Researcher: The target is a response regulatory domain-containing protein: MPNKSLRILIADSDNDQALKIERALNQAGYFRVAPLRGNDALKGLRDAKAGVFDLLLISQKMAGGAGVDPAHYHRENAQFCHIRIYQDADALIAHLVAIMKNIDPPERI

The starting antibody Fv is: VH: QVQLVQSGAEVKKPGSSVKVSCKASGYSFIFRGISWVRQAPGQGLEWIGGIEPIFNDANYNAKFQGRVTITVDKSTTTAYMELSSLRSEDTAVYFCARYSLDPDSRYMDVWGQGTTVTVSS VL: DIQMTQSPSSLSASVGDRVTITCKASQSISSNLAWYQQKPGKAPKFLIYAASSRASGVPDRFSGSGSGTDFTLTISSLQPEDFATYFCQQYREISWTFGQGTKLEIK

Here is the predicted structure of the unmutated complex.
């Protein structure tokens, strides 16, 4: 069952991409999802304590472009439990079930 | 500097509604919650409800469920509390207050100045 | 709901006195307790969080202690500006609840 308490942020300057990802998360049972459109909103994240937000989905463009190292990016943004950098919303969505199973594994009976 | 500035005093008749505003400044509005707390004359503090603007996620004290609506406008960094079907016992000062989204830090660190709502016939 | 009970409801004290205000929760709240000071006609002022940690700018004559169900606010040497009403608040579970308040008056 989806953990409805998970707090998920989508950082993408492309509104259409952010909305696609938000809809896909909603269909998977995750409703605490907020798109962040600009760098000013990302600056607000620097004030957040570690563990306040569970997952950051960030476009490669906003994360620093094609050469960005995901592990280095995560070390610089340790306030998030999980980070996924994506190039294209459709590609991210195709793997969304696997991504969410890793982050929100099913309870064992 | 962090501030919460509330709308002015209201005088209302029984059965009507009141909507109080709370304008936030000096911090990233969507990364903190806003609570509403009231204080009747000579009485203690009573939590009405709160909202987390980033997720538009409101919670209410069951005592007020069905009469209160808490909303936010992210573009103006303003929270609103609307209380309907007013009675004389709703006469109080209504405060907004900021709280952290961290579950272990849900205390109210910054308060608005208060809005006096008087309900009289 | 978790009920918060303060004692005493009021007390009179003189400048320089040591005073103690207690707050009891109806069930364990761990250390998720805050204290507030309120002067007449003013909003509450944030004093203590996590039962014992002072908010920024709060004088060290204010101290908090306790965990579980029993909590204490102590003012070690009262100053004229400390005459106010004091409230505890639990933030363990929604609905968040306050104690009924303790009015501290000048003798």
């Amino acid at each position: 069952m989806p953990n409805k308490s998970l707090r998920i942020l989508i950082a993408d300057s492309d509104n259409d991409q952010a909305l696609k990802i938000e809809r896909a998360l909603n269909q998977a049972g995750y409703f605490r999802v907020a798109p962040l459109r600009g760098n000013d909103a990302l600056k607000g994240l620097r004030d957040a304590k570690a563990g306040v937000f569970d997952l950051l989905l960030i476009s490669q463009k906003m994360a620093g472009g094609a050469g960005v190292d995901p592990a280095h990016y995560h070390r610089e943004n340790a306030q998030f439990c999980h980070i996924r950098i994506y190039q294209d919303a459709d590609a991210l969505i195709a793997h969304l079930v696997a991504i969410m199973k890793n982050i929100d594994p099913p309870e064992r009976i | 500097q962090v501030q919460l500035v509330q709308s002015g005093a209201e005088v209302k008749k029984p059965g009507s509604s009141v909507k109080v505003s709370c304008k936030a400044s000096g911090y990233s509005f969507i990364f903190r919650g806003i609570s509403w707390v009231r204080q009747a004359p000579g009485q203690g503090l009573e939590w009405i409800g709160g909202i987390e603007p980033i997720f538009n996620d409101a919670n209410y004290n069951a005592k007020f469920q069905g009469r209160v609506t808490i909303t936010v406008d992210k573009s103006t960094t303003t929270a609103y509390m609307e209380l309907s079907s007013l009675r004389s016992e709703d006469t109080a000062v209504y405060f907004c207050a900021r709280y952290s989204l961290d579950p272990d830090s849900r205390y109210m660190d910054v308060w608005g100045q208060g809005t006096t709502v008087t309900v009289s016939s | 709901d978790i009920q918060m009970t303060q004692s005493p409801s009021s007390l009179s004290a003189s400048v320089g006195d040591r005073v103690t205000i207690t707050c009891k929760a109806s069930q364990s709240i761990s250390s998720n307790l805050a204290w507030y000071q309120q002067k007449p006609g003013k909003a509450p002022k944030f004093l203590i969080y996590a039962a014992s940690s002072r908010a920024s700018g709060v004088p060290d004559r204010f101290s908090g202690s306790g965990s579980g169900t029993d909590f204490t606010l102590t003012i070690s040497s009262l100053q004229p500006e400390d005459f106010a009403t004091y409230f505890c608040q639990q933030y363990r579970e929604i609905s968040w609840t306050f104690g009924q308040g303790t009015k501290l008056e000048i003798k």

Modeller: The structures and binding effects here come from structure prediction, so they are plausible estimates rather than measurements.

Researcher: The first variant is heavy-chain F31Y, numbering sequentially along each chain. In CDR-H1, F31 rests against target G44, L45 and F53. What does adding a hydroxyl do?

Modeller: It is predicted to diminish binding, and the antibody can no longer be placed reliably on the target. This patch is largely nonpolar, so burying a hydroxyl without a hydrogen-bond partner may be costly.

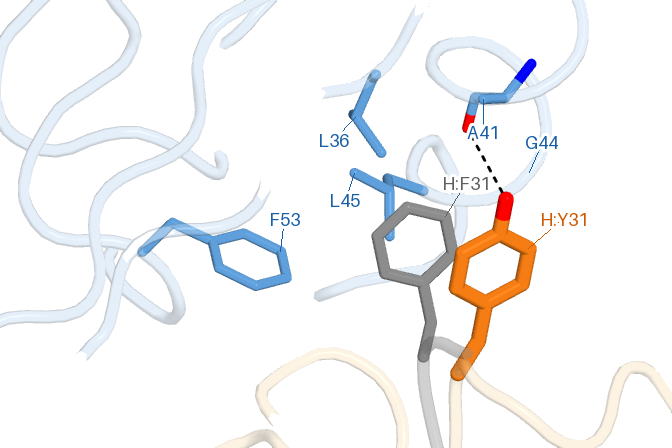
Heavy-chain F31Y, with the old side chain in gray, the new one in orange, and target L36, A41, G44, L45 and F53 in blue. Dashes in these pictures mark polar contacts in a single prediction; the discussion ignores those that don't recur across predictions.

Researcher: What about heavy-chain S100D? This CDR-H3 serine has no stable contact with the target.

Modeller: It is predicted to be tolerated, without improvement, so the starting design remains the current lead. The aspartate finds no steady partner either. Heavy-chain S105 gains a hydrogen bond to target K49, apparently to little effect.

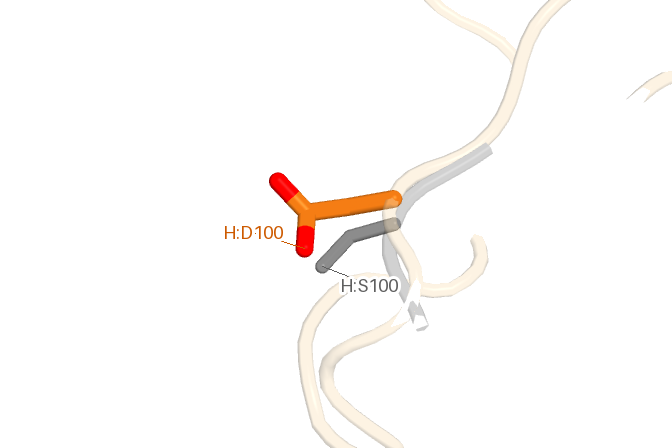
Heavy-chain S100D, with no target residue near enough to draw.

Researcher: Heavy-chain F55, in CDR-H2, touches target R7, L9, R32, V33, A34 and F53. How does F55W fare?

Modeller: The predicted effect is negative, and the binding mode becomes uncertain. With so many neighbours around the phenyl ring, there is probably no room for the larger indole.

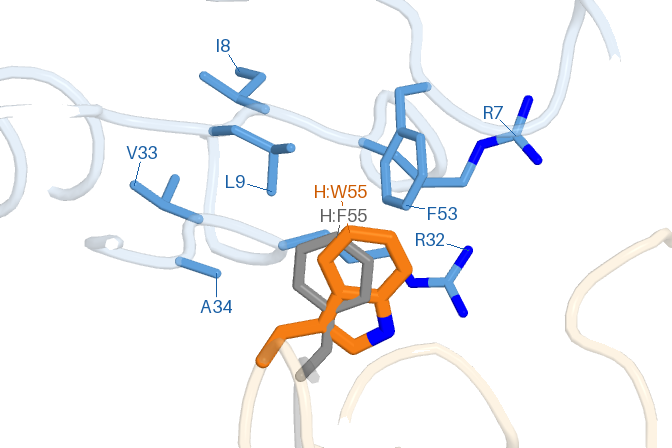
Heavy-chain F55W among target R7, I8, L9, R32, V33, A34 and F53.

Researcher: In the same loop, heavy-chain D57 forms a salt bridge with target R32. What happens with D57H?

Modeller: That is a predicted loss, with no dependable arrangement of the complex. Histidine is mostly neutral, so it presumably cannot replace the negative charge facing the arginine.

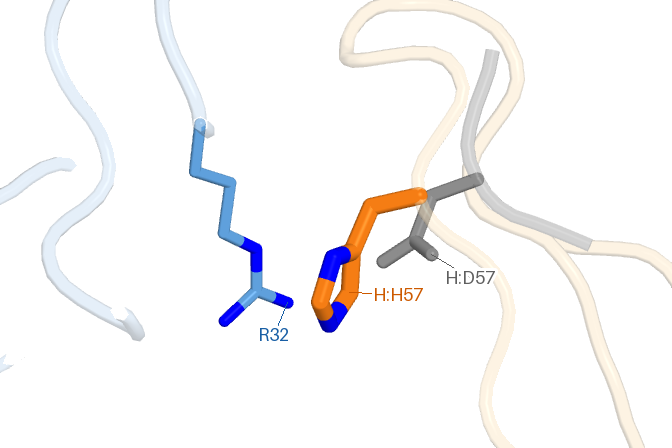
Heavy-chain D57H beside target R32.

Researcher: And heavy-chain D57Y, replacing the same salt-bridging aspartate?

Modeller: Tyrosine is predicted to be damaging, and leaves the docking unresolved. Aromatic rings can stack on arginine, but here that possibility does not seem to compensate for the missing carboxylate.

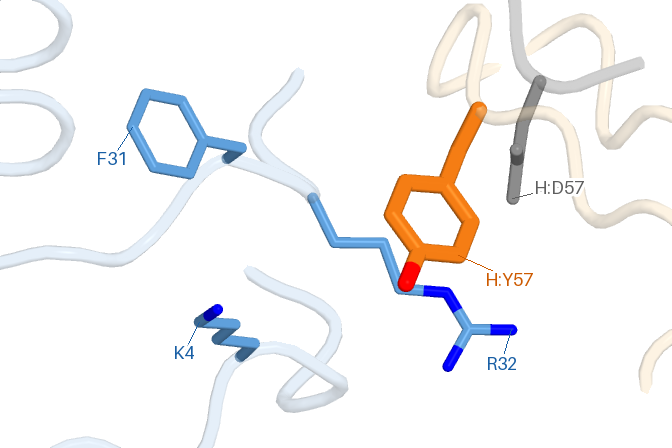
Heavy-chain D57Y with the target's K4, F31 and R32.

Researcher: How about heavy-chain D57E, again changing the partner of target R32?

Modeller: It is predicted to boost binding, and this variant becomes the current lead. Glutamate keeps the salt bridge to target R32. It preserves the charge that histidine and tyrosine lack, and its extra methylene may let it meet the arginine more comfortably.

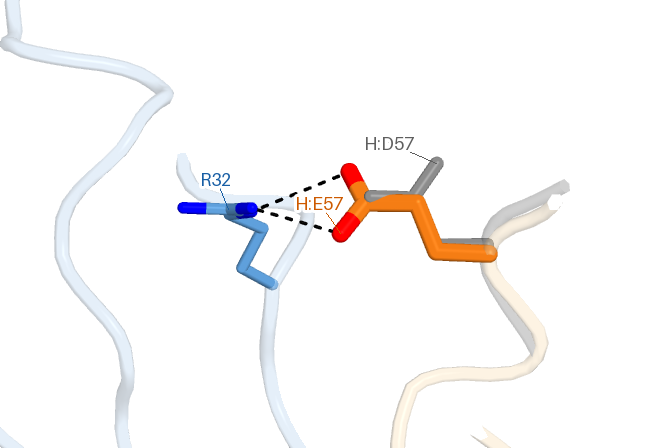
Heavy-chain D57E beside target R32.

Researcher: With D57E carried forward, heavy-chain F31 lies against target L36, A41, G44 and L45. What does F31L do?

Modeller: The predicted effect is negative, and no trustworthy placement emerges. Leucine is hydrophobic too, but probably cannot cover this mostly helical patch as a broad, flat ring does.

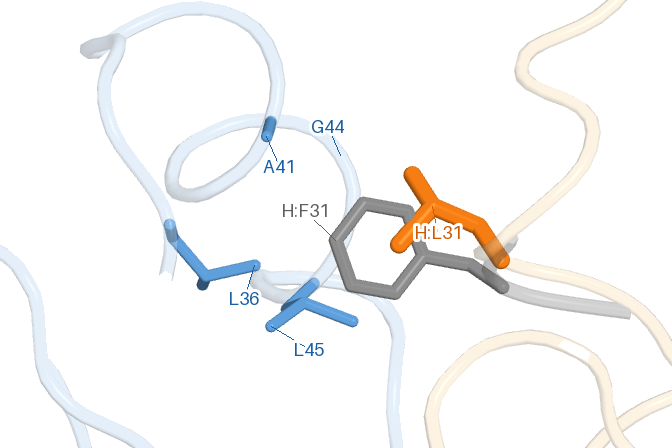
Heavy-chain F31L with target L36, A41, G44 and L45.

Researcher: And heavy-chain F31V, on that same patch?

Modeller: It is predicted to diminish binding. Valine still touches target G44 and L45 but loses L36 and A41, while heavy-chain E57 gains packing against target R32. Valine seems too short to span the patch. Together with leucine and tyrosine, it suggests a preference for a fully nonpolar aromatic ring.

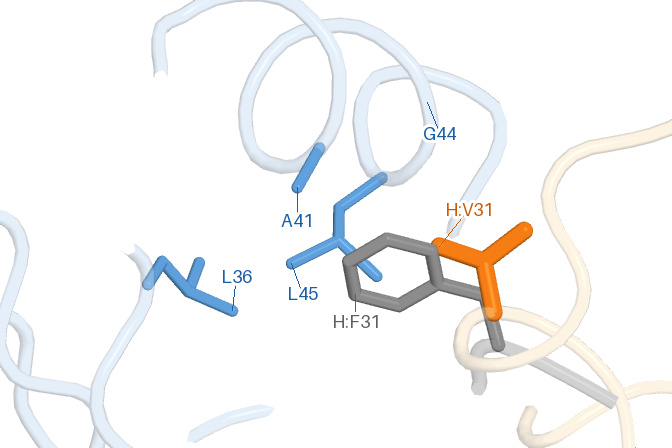
Heavy-chain F31V with target L36, A41, G44 and L45.

Researcher: Heavy-chain I54, in CDR-H2, sits against target L9 and F53. What comes of I54L?

Modeller: A large predicted loss, with the antibody's position left in doubt. The two residues are isomers, so shape is the likely cause: moving the branch one carbon outward may spoil the fit or alter the loop.

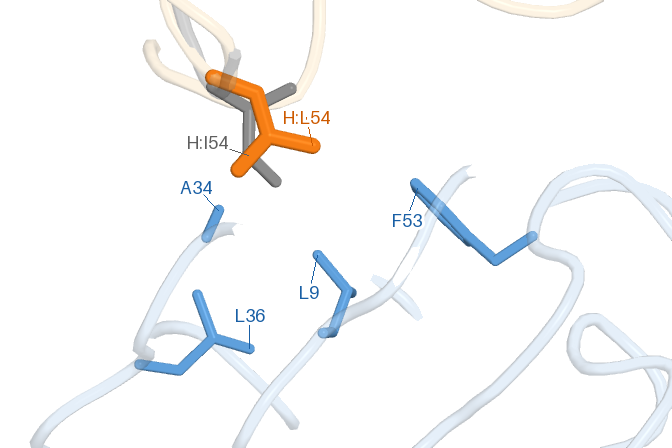
Heavy-chain I54L with target L9, A34, L36 and F53.

Researcher: Light-chain S95, in CDR-L3, makes no lasting target contact. What about S95P?

Modeller: Proline is predicted to be tolerated, leaving the current lead unchanged. It does not engage the target either, and the loop apparently accommodates its more constrained backbone.

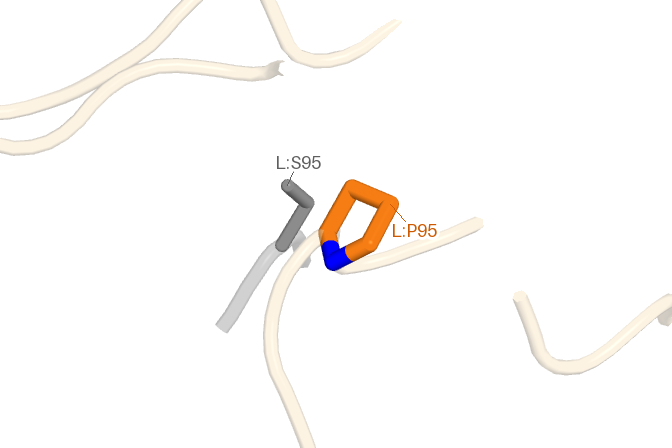
Light-chain S95P, with no target residue close enough to show.

Researcher: What does heavy-chain S100A do to the CDR-H3 position that lacks a steady target partner?

Modeller: The predicted effect is neutral, so serine stays. Alanine also forms no persistent contact. As with aspartate, the side chain here seems to contribute little to recognition.

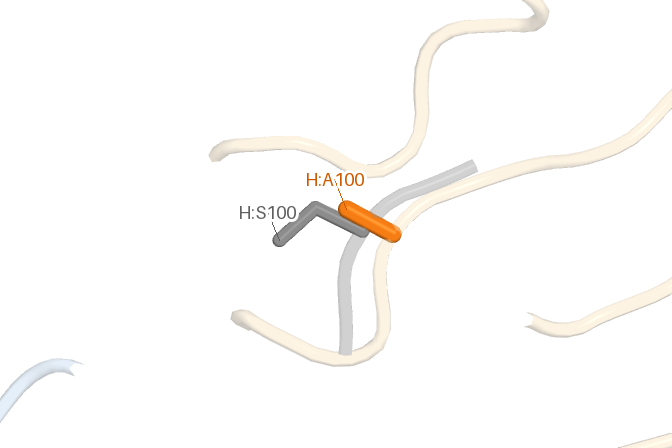
Heavy-chain S100A, with no target residue near enough to draw.

Researcher: Light-chain W96, in CDR-L3, also lacks a stable target contact. How does W96S fare?

Modeller: It is predicted to be strongly advantageous, and joins heavy-chain D57E in the current lead. The serine has no steady target contact itself, but the heavy-chain contacts shift. Heavy-chain F31 now reaches target L9, heavy-chain L101 meets target A48, and heavy-chain P103 lies against target R7, while heavy-chain I54 loses target F53. Removing the bulky indole may let the heavy-chain loops settle differently, though that is an inference.

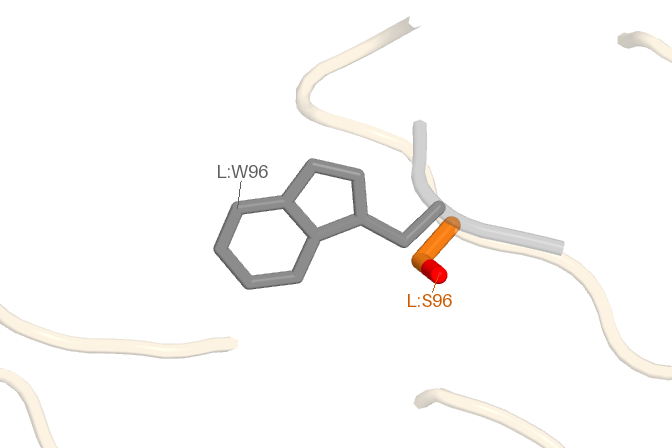
Light-chain W96S, with no target residue close enough to show.

Researcher: In the current lead, heavy-chain E52 in CDR-H2 forms salt bridges with target R7 and R32. What happens with E52G?

Modeller: It is predicted to diminish binding sharply. Glycine holds on to neither arginine and makes no other steady contact. Losing the charge that pairs with both is the likely cause, and added loop flexibility could contribute.

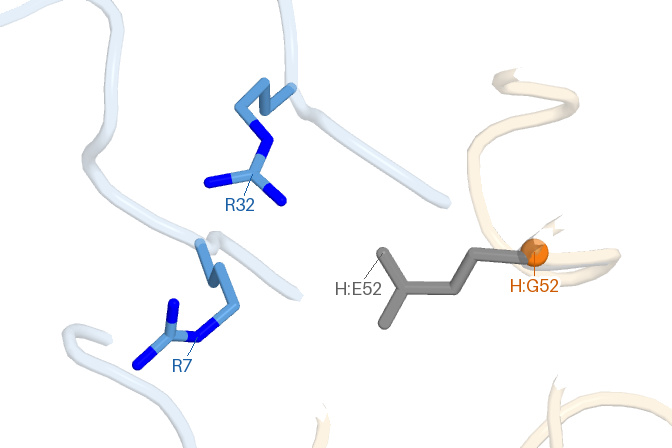
Heavy-chain E52G with target R7 and R32.

Researcher: Heavy-chain I54 now touches target L9 and A34. What about I54Y?

Modeller: The predicted effect is strongly negative, and the complex has no well-defined geometry. Tyrosine is probably too bulky for this spot. Since leucine also fares badly, the site appears to favor isoleucine's particular shape.

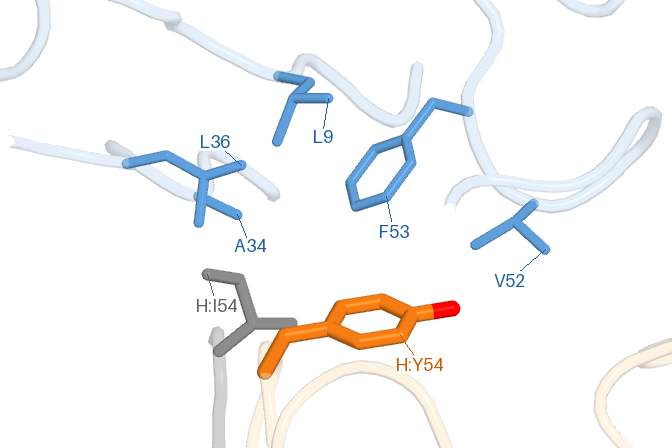
Heavy-chain I54Y with target L9, A34, L36, V52 and F53.

Researcher: Heavy-chain D102, in CDR-H3, lies against target K49 and forms a salt bridge with it. What does D102I do?

Modeller: It is predicted to be severely damaging, with no reliable binding mode. Isoleucine might touch the lysine's hydrocarbon stem but cannot pair with its charge, which is presumably what matters here.

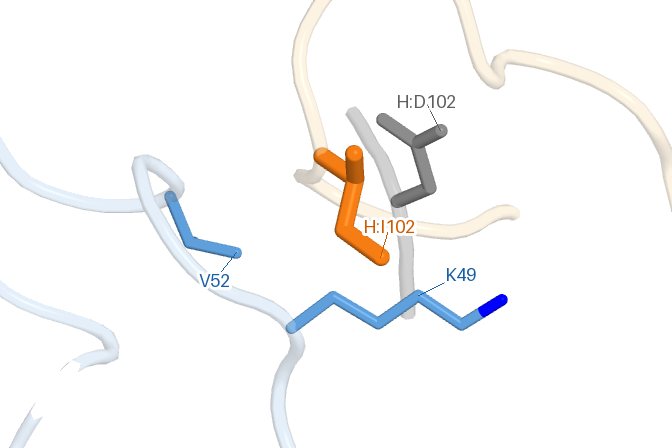
Heavy-chain D102I with target K49 and V52.

Researcher: Which design comes out best overall?

Modeller: The one carrying heavy-chain D57E and light-chain W96S, a large predicted gain over the start, with a confidently modelled interface. Its sequence is: VH: QVQLVQSGAEVKKPGSSVKVSCKASGYSFIFRGISWVRQAPGQGLEWIGGIEPIFNEANYNAKFQGRVTITVDKSTTTAYMELSSLRSEDTAVYFCARYSLDPDSRYMDVWGQGTTVTVSS VL: DIQMTQSPSSLSASVGDRVTITCKASQSISSNLAWYQQKPGKAPKFLIYAASSRASGVPDRFSGSGSGTDFTLTISSLQPEDFATYFCQQYREISSTFGQGTKLEIK

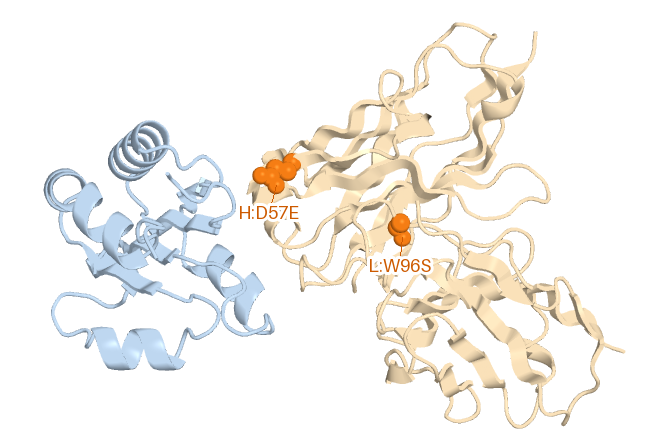
The final complex, with the target in pale blue, the antibody in pale orange, and the side chains changed by heavy-chain D57E and light-chain W96S as orange spheres.

Researcher: So what does this target want from a binder?

Modeller: The predictions favor closely fitted nonpolar side chains alongside acidic ones, with the heavy chain carrying the interface. Heavy-chain F31 covers target L9, A41, G44, L45 and F53. Heavy-chain I54 fits against target L9 and A34, and heavy-chain F55 sits among target R7, R32, V33, A34 and F53.

The target's basic residues call for carboxylates. Heavy-chain E52 pairs with target R7 and R32, and heavy-chain E57, favored over aspartate, also pairs with target R32. Heavy-chain D102 and D104 engage target K49, while heavy-chain L101 and P103 add packing, though of these CDR-H3 contacts only D102 is tested by mutation.

The predictions argue against removing the charge at heavy-chain 52, 57 or 102, and against even conservative swaps at heavy-chain 31, 54 or 55. Heavy-chain 100 and light-chain 95 accept the mutations tried without benefit. At light-chain 96, serine is favored over tryptophan, so a residue with no steady target contact can still be worth changing.